# Minibinder design against a bacterial pyridoxamine 5'-phosphate oxidase N-terminal domain-containing protein

Target sequence: MANKESLLAYLKSQNLMSLATYGEAPANCAVYFAVDGDFSFYFISEPDSEHCTNIAKNPRVACVIADSHQVVSTKKIGAQIKGTVEDVTMLEQFDAIINLWNSTNPGMEAIISINNFRNKILKSRAYKIRPTTIKFFNEELYGEEGFELFPFEQPK

Starting minibinder: SLTPEEKAERQAELEEEKAELEKQRAKKQAEKAEKIKQIQEAMKRLQADDGSDREAIKREIERLVRQAMIIFMLIHNIGNNIARVEELMAENQ

Folding the sequences together gives this model.
């Protein structure tokens, strides 16, 4: 439980992930995200993008969170996530999701706003990644090359 | 194991690096503000459009938003580097 709190603290310190998707072909992109206390990840993307088109065909995804400029000799920290994605734009919690995303990713509030989504000024939609596993690499906690694998409850 | 003179020299180097990073961040903040202004102007044009240019204006907004997100990421990375330099400055006590 204490290490799960360390994982959440790390994830909340980050706002950019590499997202791998597979529909007819694999694709990889970067998305800005926000994570909640239940380890759900939220991102905003255009539904006709390659990754969202892939997600519509196959909701299973893999993600990497790590600083791309890490010095090889420093103690590593990062996360590898497997999960599934759903479009949550029409859900009751949408307002809370946009507020969370903006609080994690400040500076875009004039553009990424509930009104702009509702008035269809933005084509983008909100997506939720529900993790099935998170592999947390943290050499400070686990030693050299060390990690812990956190399983998550899958939707049925 | 650093002498007082070596610590003072290292501190000055770290302060100079931090100042340069802060200058870079300010420049990127200004670039982001200009991009947001461009997006808001495009949104006004979309509101005023009678439908003839709607899809073209929406594509312009989408492109500008993607560009703003890149700048947003660069600002985040600079902030991380500033925090690292501040950590090194504290350790050089």
């Amino acid at each position: 439980m204490a290490n799960k709190e360390s994982l959440l603290a790390y994830l909340k310190s980050q706002n950019l992930m590499s997202l791998a998707t597979y529909g007819e072909a694999p694709a990889n992109c970067a998305v800005y995200f926000a994570v909640d206390g239940d380890f759900s990840f939220y991102f905003i993307s255009e539904p006709d993008s390659e990754h969202c088109t892939n997600i519509a065909k196959n909701p299973r995804v893999a993600c990497v969170i790590a600083d791309s400029h890490q010095v090889v000799s420093t103690k590593k920290i990062g996360a590898q996530i497997k999960g599934t994605v759903e479009d949550v734009t029409m859900l009751e919690q949408f307002d809370a999701i946009i507020n969370l995303w903006n609080s994690t990713n400040p500076g875009m509030e004039a553009i990424i706003s509930i009104n702009n989504f509702r008035n269809k000024i933005l084509k983008s939609r909100a997506y939720k990644i529900r993790p099935t596993t998170i592999k947390f690499f943290n050499e400070e906690l686990y030693g050299e090359e060390g990690f812990e694998l956190f399983p998550f409850e899958q939707p049925k | 194991s650093l002498t007082p003179e070596e610590k003072a020299e290292r501190q000055a180097e770290l302060e100079e690096e931090k100042a340069e990073l802060e200058k870079q961040r300010a420049k990127k903040q200004a670039e982001k503000a200009e991009k947001i202004k461009q997006i808001q102007e495009a949104m006004k044009r979309l509101q005023a459009d009678d439908g003839s240019d709607r899809e073209a204006i929406k594509r312009e907004i989408e492109r500008l938003v993607r560009q703003a997100m890149i700048i947003f990421m660069l600002i985040h990375n600079i902030g991380n580097n500033i925090a690292r330099v501040e950590e090194l400055m504290a350790e050089n006590q």

All structures and outcomes here are computed rather than measured, so real binding may differ.

## Step 1: E62->K

Set against the starting design, the E62->K variant is predicted to bind less well. The change reverses a charge on binder helix 2. Neither design can be placed reliably on the target, so contacts cannot explain the decline. The start remains the running best.

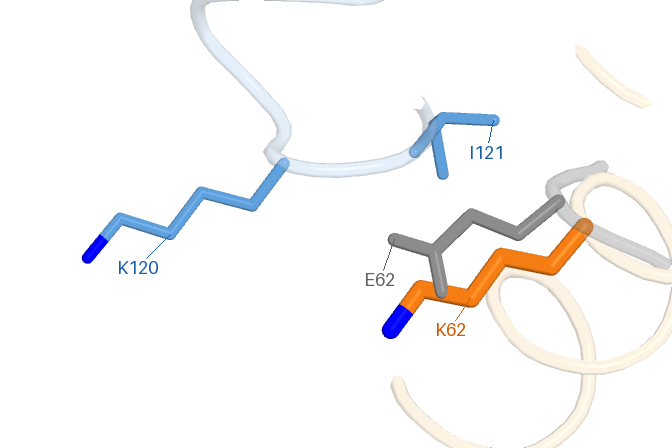
E62->K near target K120 and I121, with the old binder overlaid on the new pose, the old side chain gray, the new one orange and target residues blue. Here and below, any dashes link polar atoms that lie close in one sampled model; only those that persist from model to model count as bonds in the text.

## Step 2: E62->Y and F72->S

Judged against the running best, E62->Y with F72->S confers diminished predicted binding. Binder helix 2 trades an acid for an aromatic ring, and a ring for a small polar group. The binding mode remains uncertain, and both changes are dropped.

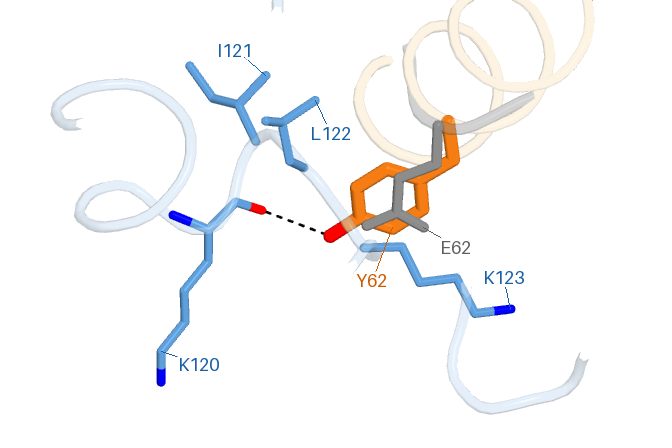
E62->Y near target K120, I121, L122 and K123, with the old binder overlaid on the new pose.

## Step 3: M43->I and A68->L

With M43->I and A68->L, modelled binding is far stronger than in the running best. A defined interface appears: I43 on binder helix 1 rests against target I121, while L68 on helix 2 meets target M108 and I111. These branched, nonpolar side chains plausibly suit this hydrophobic patch, though neither can be credited alone. Both are carried forward.

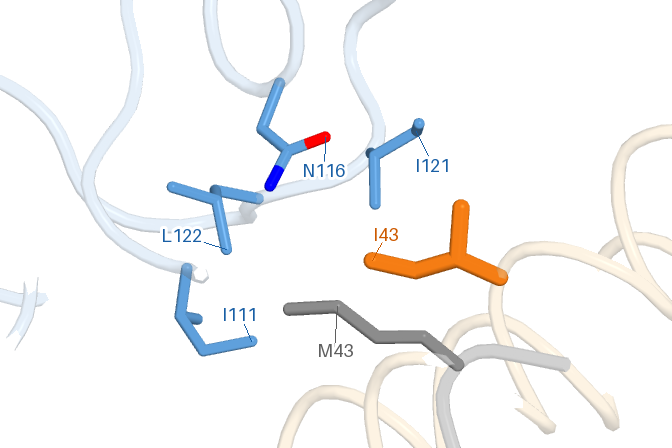
M43->I with target I111, N116, I121 and L122.

## Step 4: I36->F and E87->D

The pair I36->F and E87->D seems to hurt predicted binding badly. In the running best, binder I36 sits against target I111, while binder E87 makes no lasting contact. The variant has no dependable placement, perhaps because the ring is too bulky for the space isoleucine fills. Neither change is kept.

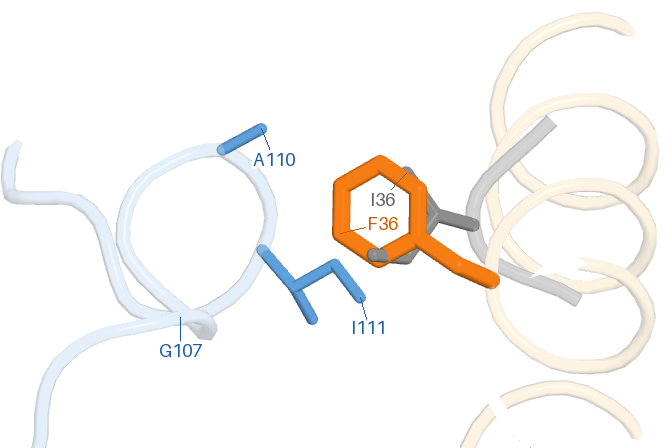
I36->F with target G107, A110 and I111.

## Step 5: K58->W and R84->L

Applying K58->W and R84->L yields a much looser binder in the prediction. Binder K58 only grazes target K120, as binder R84 does target H69 and V71. With both charged residues made hydrophobic, the docking becomes uncertain. Such light contacts do not explain so large a loss, and the pair is discarded.

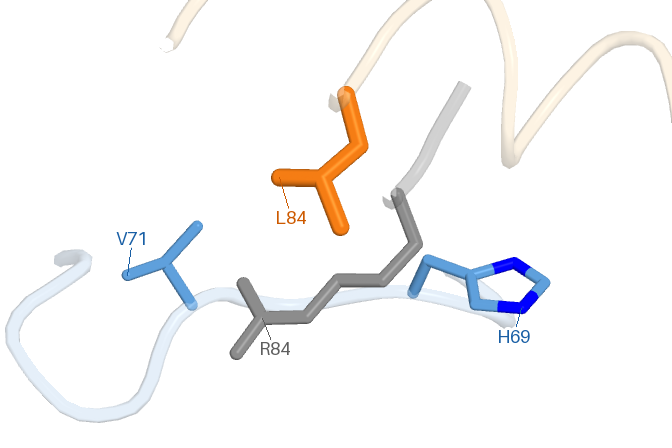
R84->L with target H69 and V71.

## Step 6: Q40->F and L68->F

The variant with Q40->F and L68->F is set against the running best, and its computed binding is far inferior. Binder Q40 skims target A110 and I111, while binder L68 nestles against target M108 and I111. Rigid rings may overcrowd this patch, since the variant finds no clear position. The running best stands.

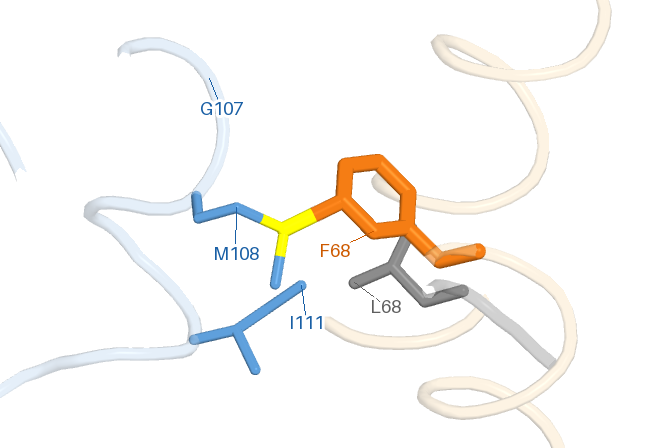
L68->F with target G107, M108 and I111.

## Step 7: K58->I and F72->L

Compared with the running best, K58->I with F72->L greatly diminishes expected binding. Binder K58 is peripheral, but binder F72 lies against target Y32, N105 and M108. Leucine may be too small to replace that ring, although the changes are not separated here. The interface loses definition, and both are dropped.

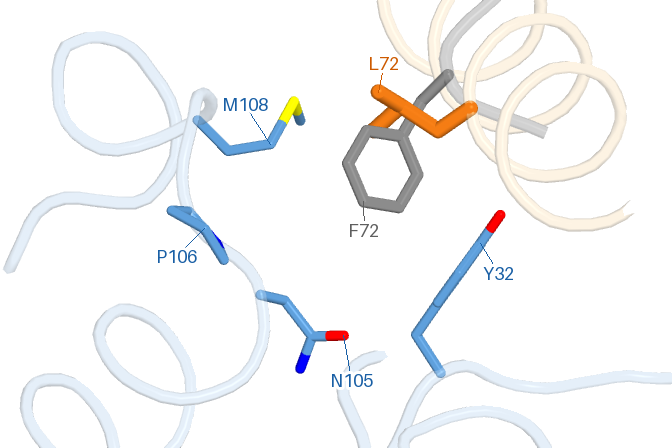
F72->L with target Y32, N105, P106 and M108.

## Step 8: I39->V and F72->L

With I39->V and F72->L, predicted binding is far weaker than in the running best, which stays. Valine shortens binder I39, which leans on target I111, and the complex is again poorly defined. The recurrence of F72->L casts suspicion on the lost ring without isolating it.

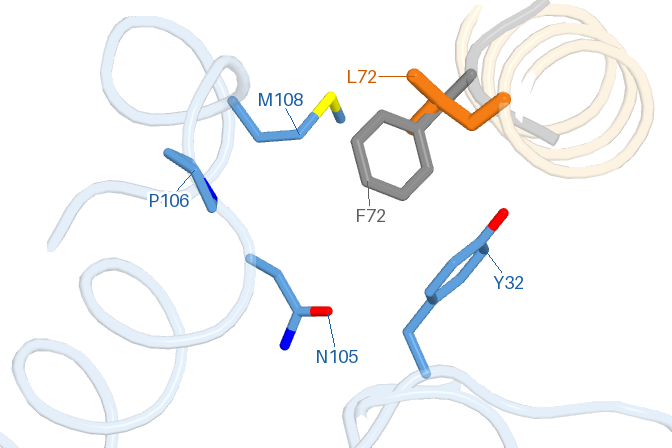
F72->L beside target Y32, N105, P106 and M108.

## Step 9: R66->H and H76->F

Combining R66->H and H76->F appears to hurt modelled binding severely. Binder R66 forms a salt bridge with target E46, and binder H76 contacts target L16 while touching and hydrogen-bonding to target Y32. A shorter, mostly neutral histidine is unlikely to keep the bridge, and phenylalanine cannot make that hydrogen bond. No reliable docking remains, and neither change is retained.

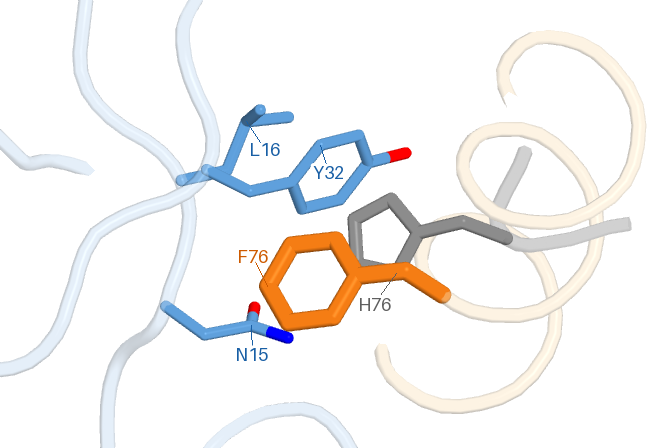
H76->F with target N15, L16 and Y32.

## Step 10: I43->L and R84->E

I43->L and R84->E together yield what is predicted to be a far looser binder. Leucine moves the branch point of binder I43, which meets target I121, and glutamate reverses a charge near target H69 and V71. Either shape or charge could account for the now uncertain placement. The pair is set aside.

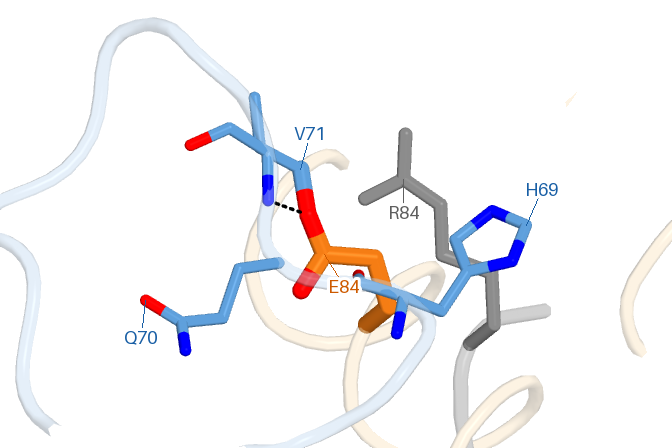
R84->E with target H69, Q70 and V71.

## Step 11: I39->N and I43->S

Set against the running best, the variant with I39->N and I43->S has far inferior computed binding. These binder isoleucines cover target I111 and I121, respectively. Polar replacements probably strip away that hydrophobic packing, and no convincing complex emerges. Both isoleucines stay.

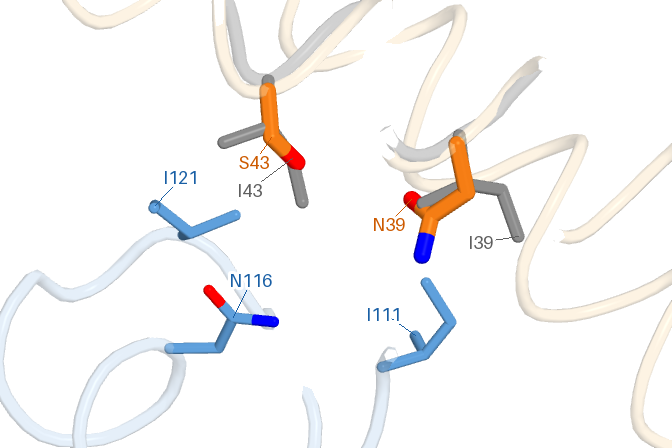
I39->N and I43->S with target I111, N116 and I121, the variant overlaid on the earlier design's pose.

## Step 12: R84->F

Judged against the running best, R84->F confers essentially no change in predicted binding. The ring settles onto target H69 and V71, which the arginine only brushes. Extra nonpolar contact at this edge apparently adds little, and the binder keeps R84.

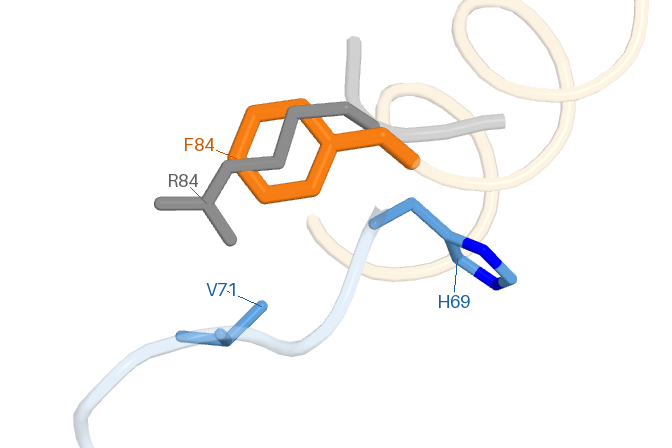
R84->F with target H69 and V71.

## Step 13: R84->T

In the R84->T variant, expected binding is much weaker than in the running best. Threonine gains a hydrogen bond to the backbone of target H69, but binder I36 and L68 lose their packing against target I111. The short side chain may favor a shifted position that sacrifices the hydrophobic patch. The change is dropped.

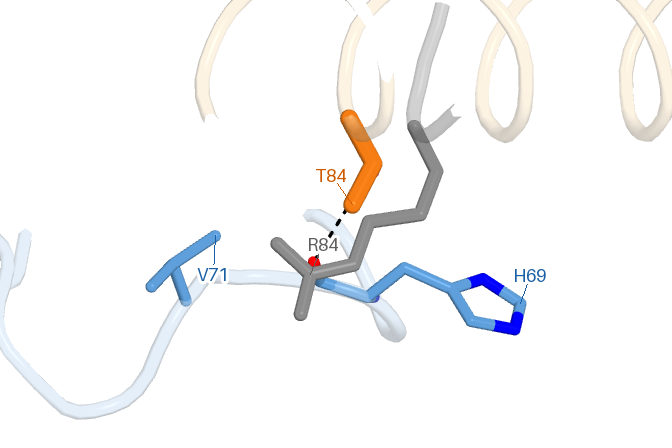
R84->T with target H69 and V71.

## Step 14: Q11->M and R59->K

The pair Q11->M and R59->K seems to help predicted binding. Neither binder position, on helices 1 and 2 respectively, touches the target consistently before or after, so contacts do not explain the gain. Both changes enter the running best.

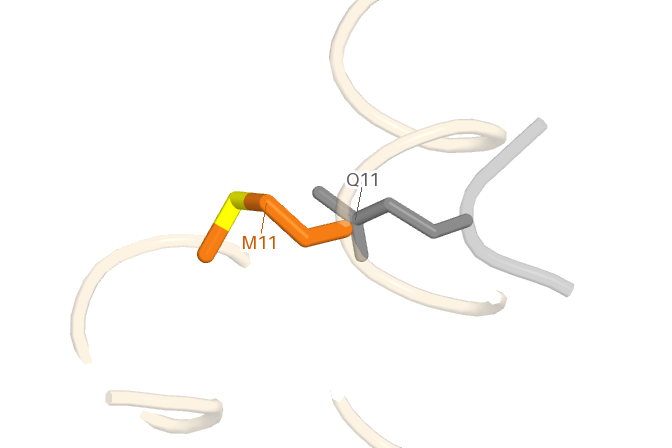
Q11->M, with no target residue close enough to be drawn.

## Step 15: K32->L

K32->L, applied to this binder, yields tighter modelled binding. On binder helix 1, K32 hydrogen-bonds to the backbone of target G107, whereas leucine only just reaches that residue. The contacts offer no clear reason for the gain, though leucine may avoid the cost of partly burying a charge. The change is carried forward.

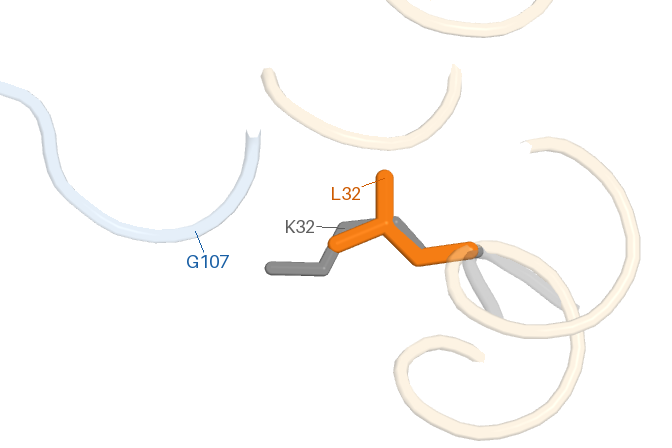
K32->L with target G107.

## Step 16: F72->K

Set against the running best, the F72->K variant is predicted to bind far less well. A flexible, charged chain replaces the ring that lies against target Y32, N105 and M108, and the binder loses its defined position. This single change supports the inference from steps 7 and 8 that the site favors a large aromatic group. Binder F72 stays.

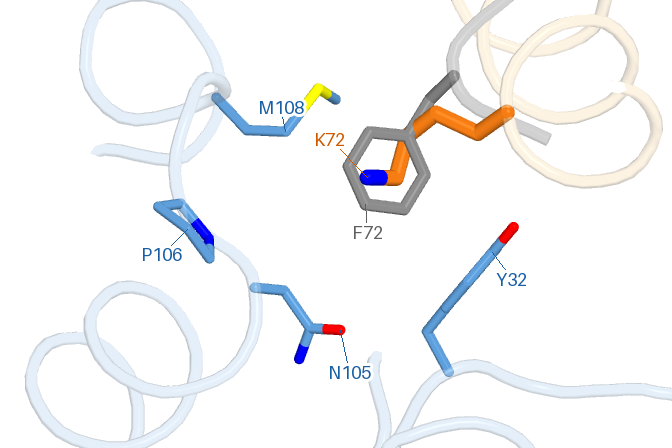
F72->K with target Y32, N105, P106 and M108.

## What this target wants from a binder

The overall best design carries Q11->M, K32->L, M43->I, R59->K and A68->L, and is predicted to bind far better than the start, with a well-defined interface.

Final sequence: SLTPEEKAERMAELEEEKAELEKQRAKKQAELAEKIKQIQEAIKRLQADDGSDREAIKKEIERLVRQLMIIFMLIHNIGNNIARVEELMAENQ

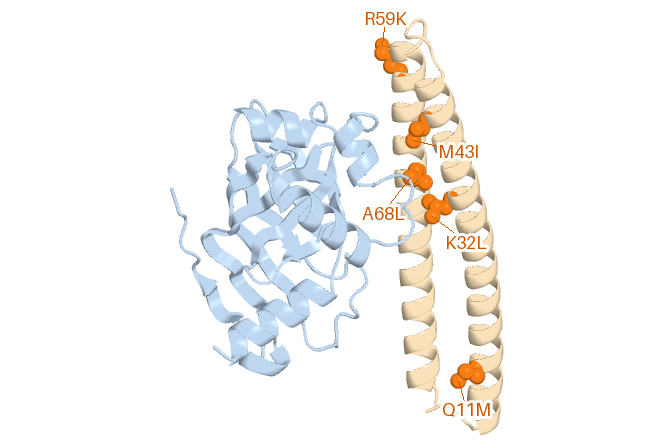
The whole final complex, with the target pale blue, the binder pale orange and side chains that differ from the start as orange spheres.

The predictions favor an aliphatic face spanning both binder helices. Binder I36, I39 and L68 cover target I111, binder I43 and I61 cover target I121, and binder L68 and M69 meet target M108. Beside these, they favor an aromatic ring at binder position 72, which joins binder M73 against target Y32.

Polar contacts complete the modelled interface. Binder H76 hydrogen-bonds to target N15 and Y32, while binder E62 and R66 form salt bridges with target K123 and E46, respectively.

The predictions disfavor lysine at binder position 62 or 72 and threonine at 84. Paired changes also caution, less directly, against rings at binder positions 36 and 68, smaller or polar side chains at 39 and 43, and replacing R66 and H76. A new contact at the edge is no assurance of better predicted binding, particularly when packing on the hydrophobic patch is lost.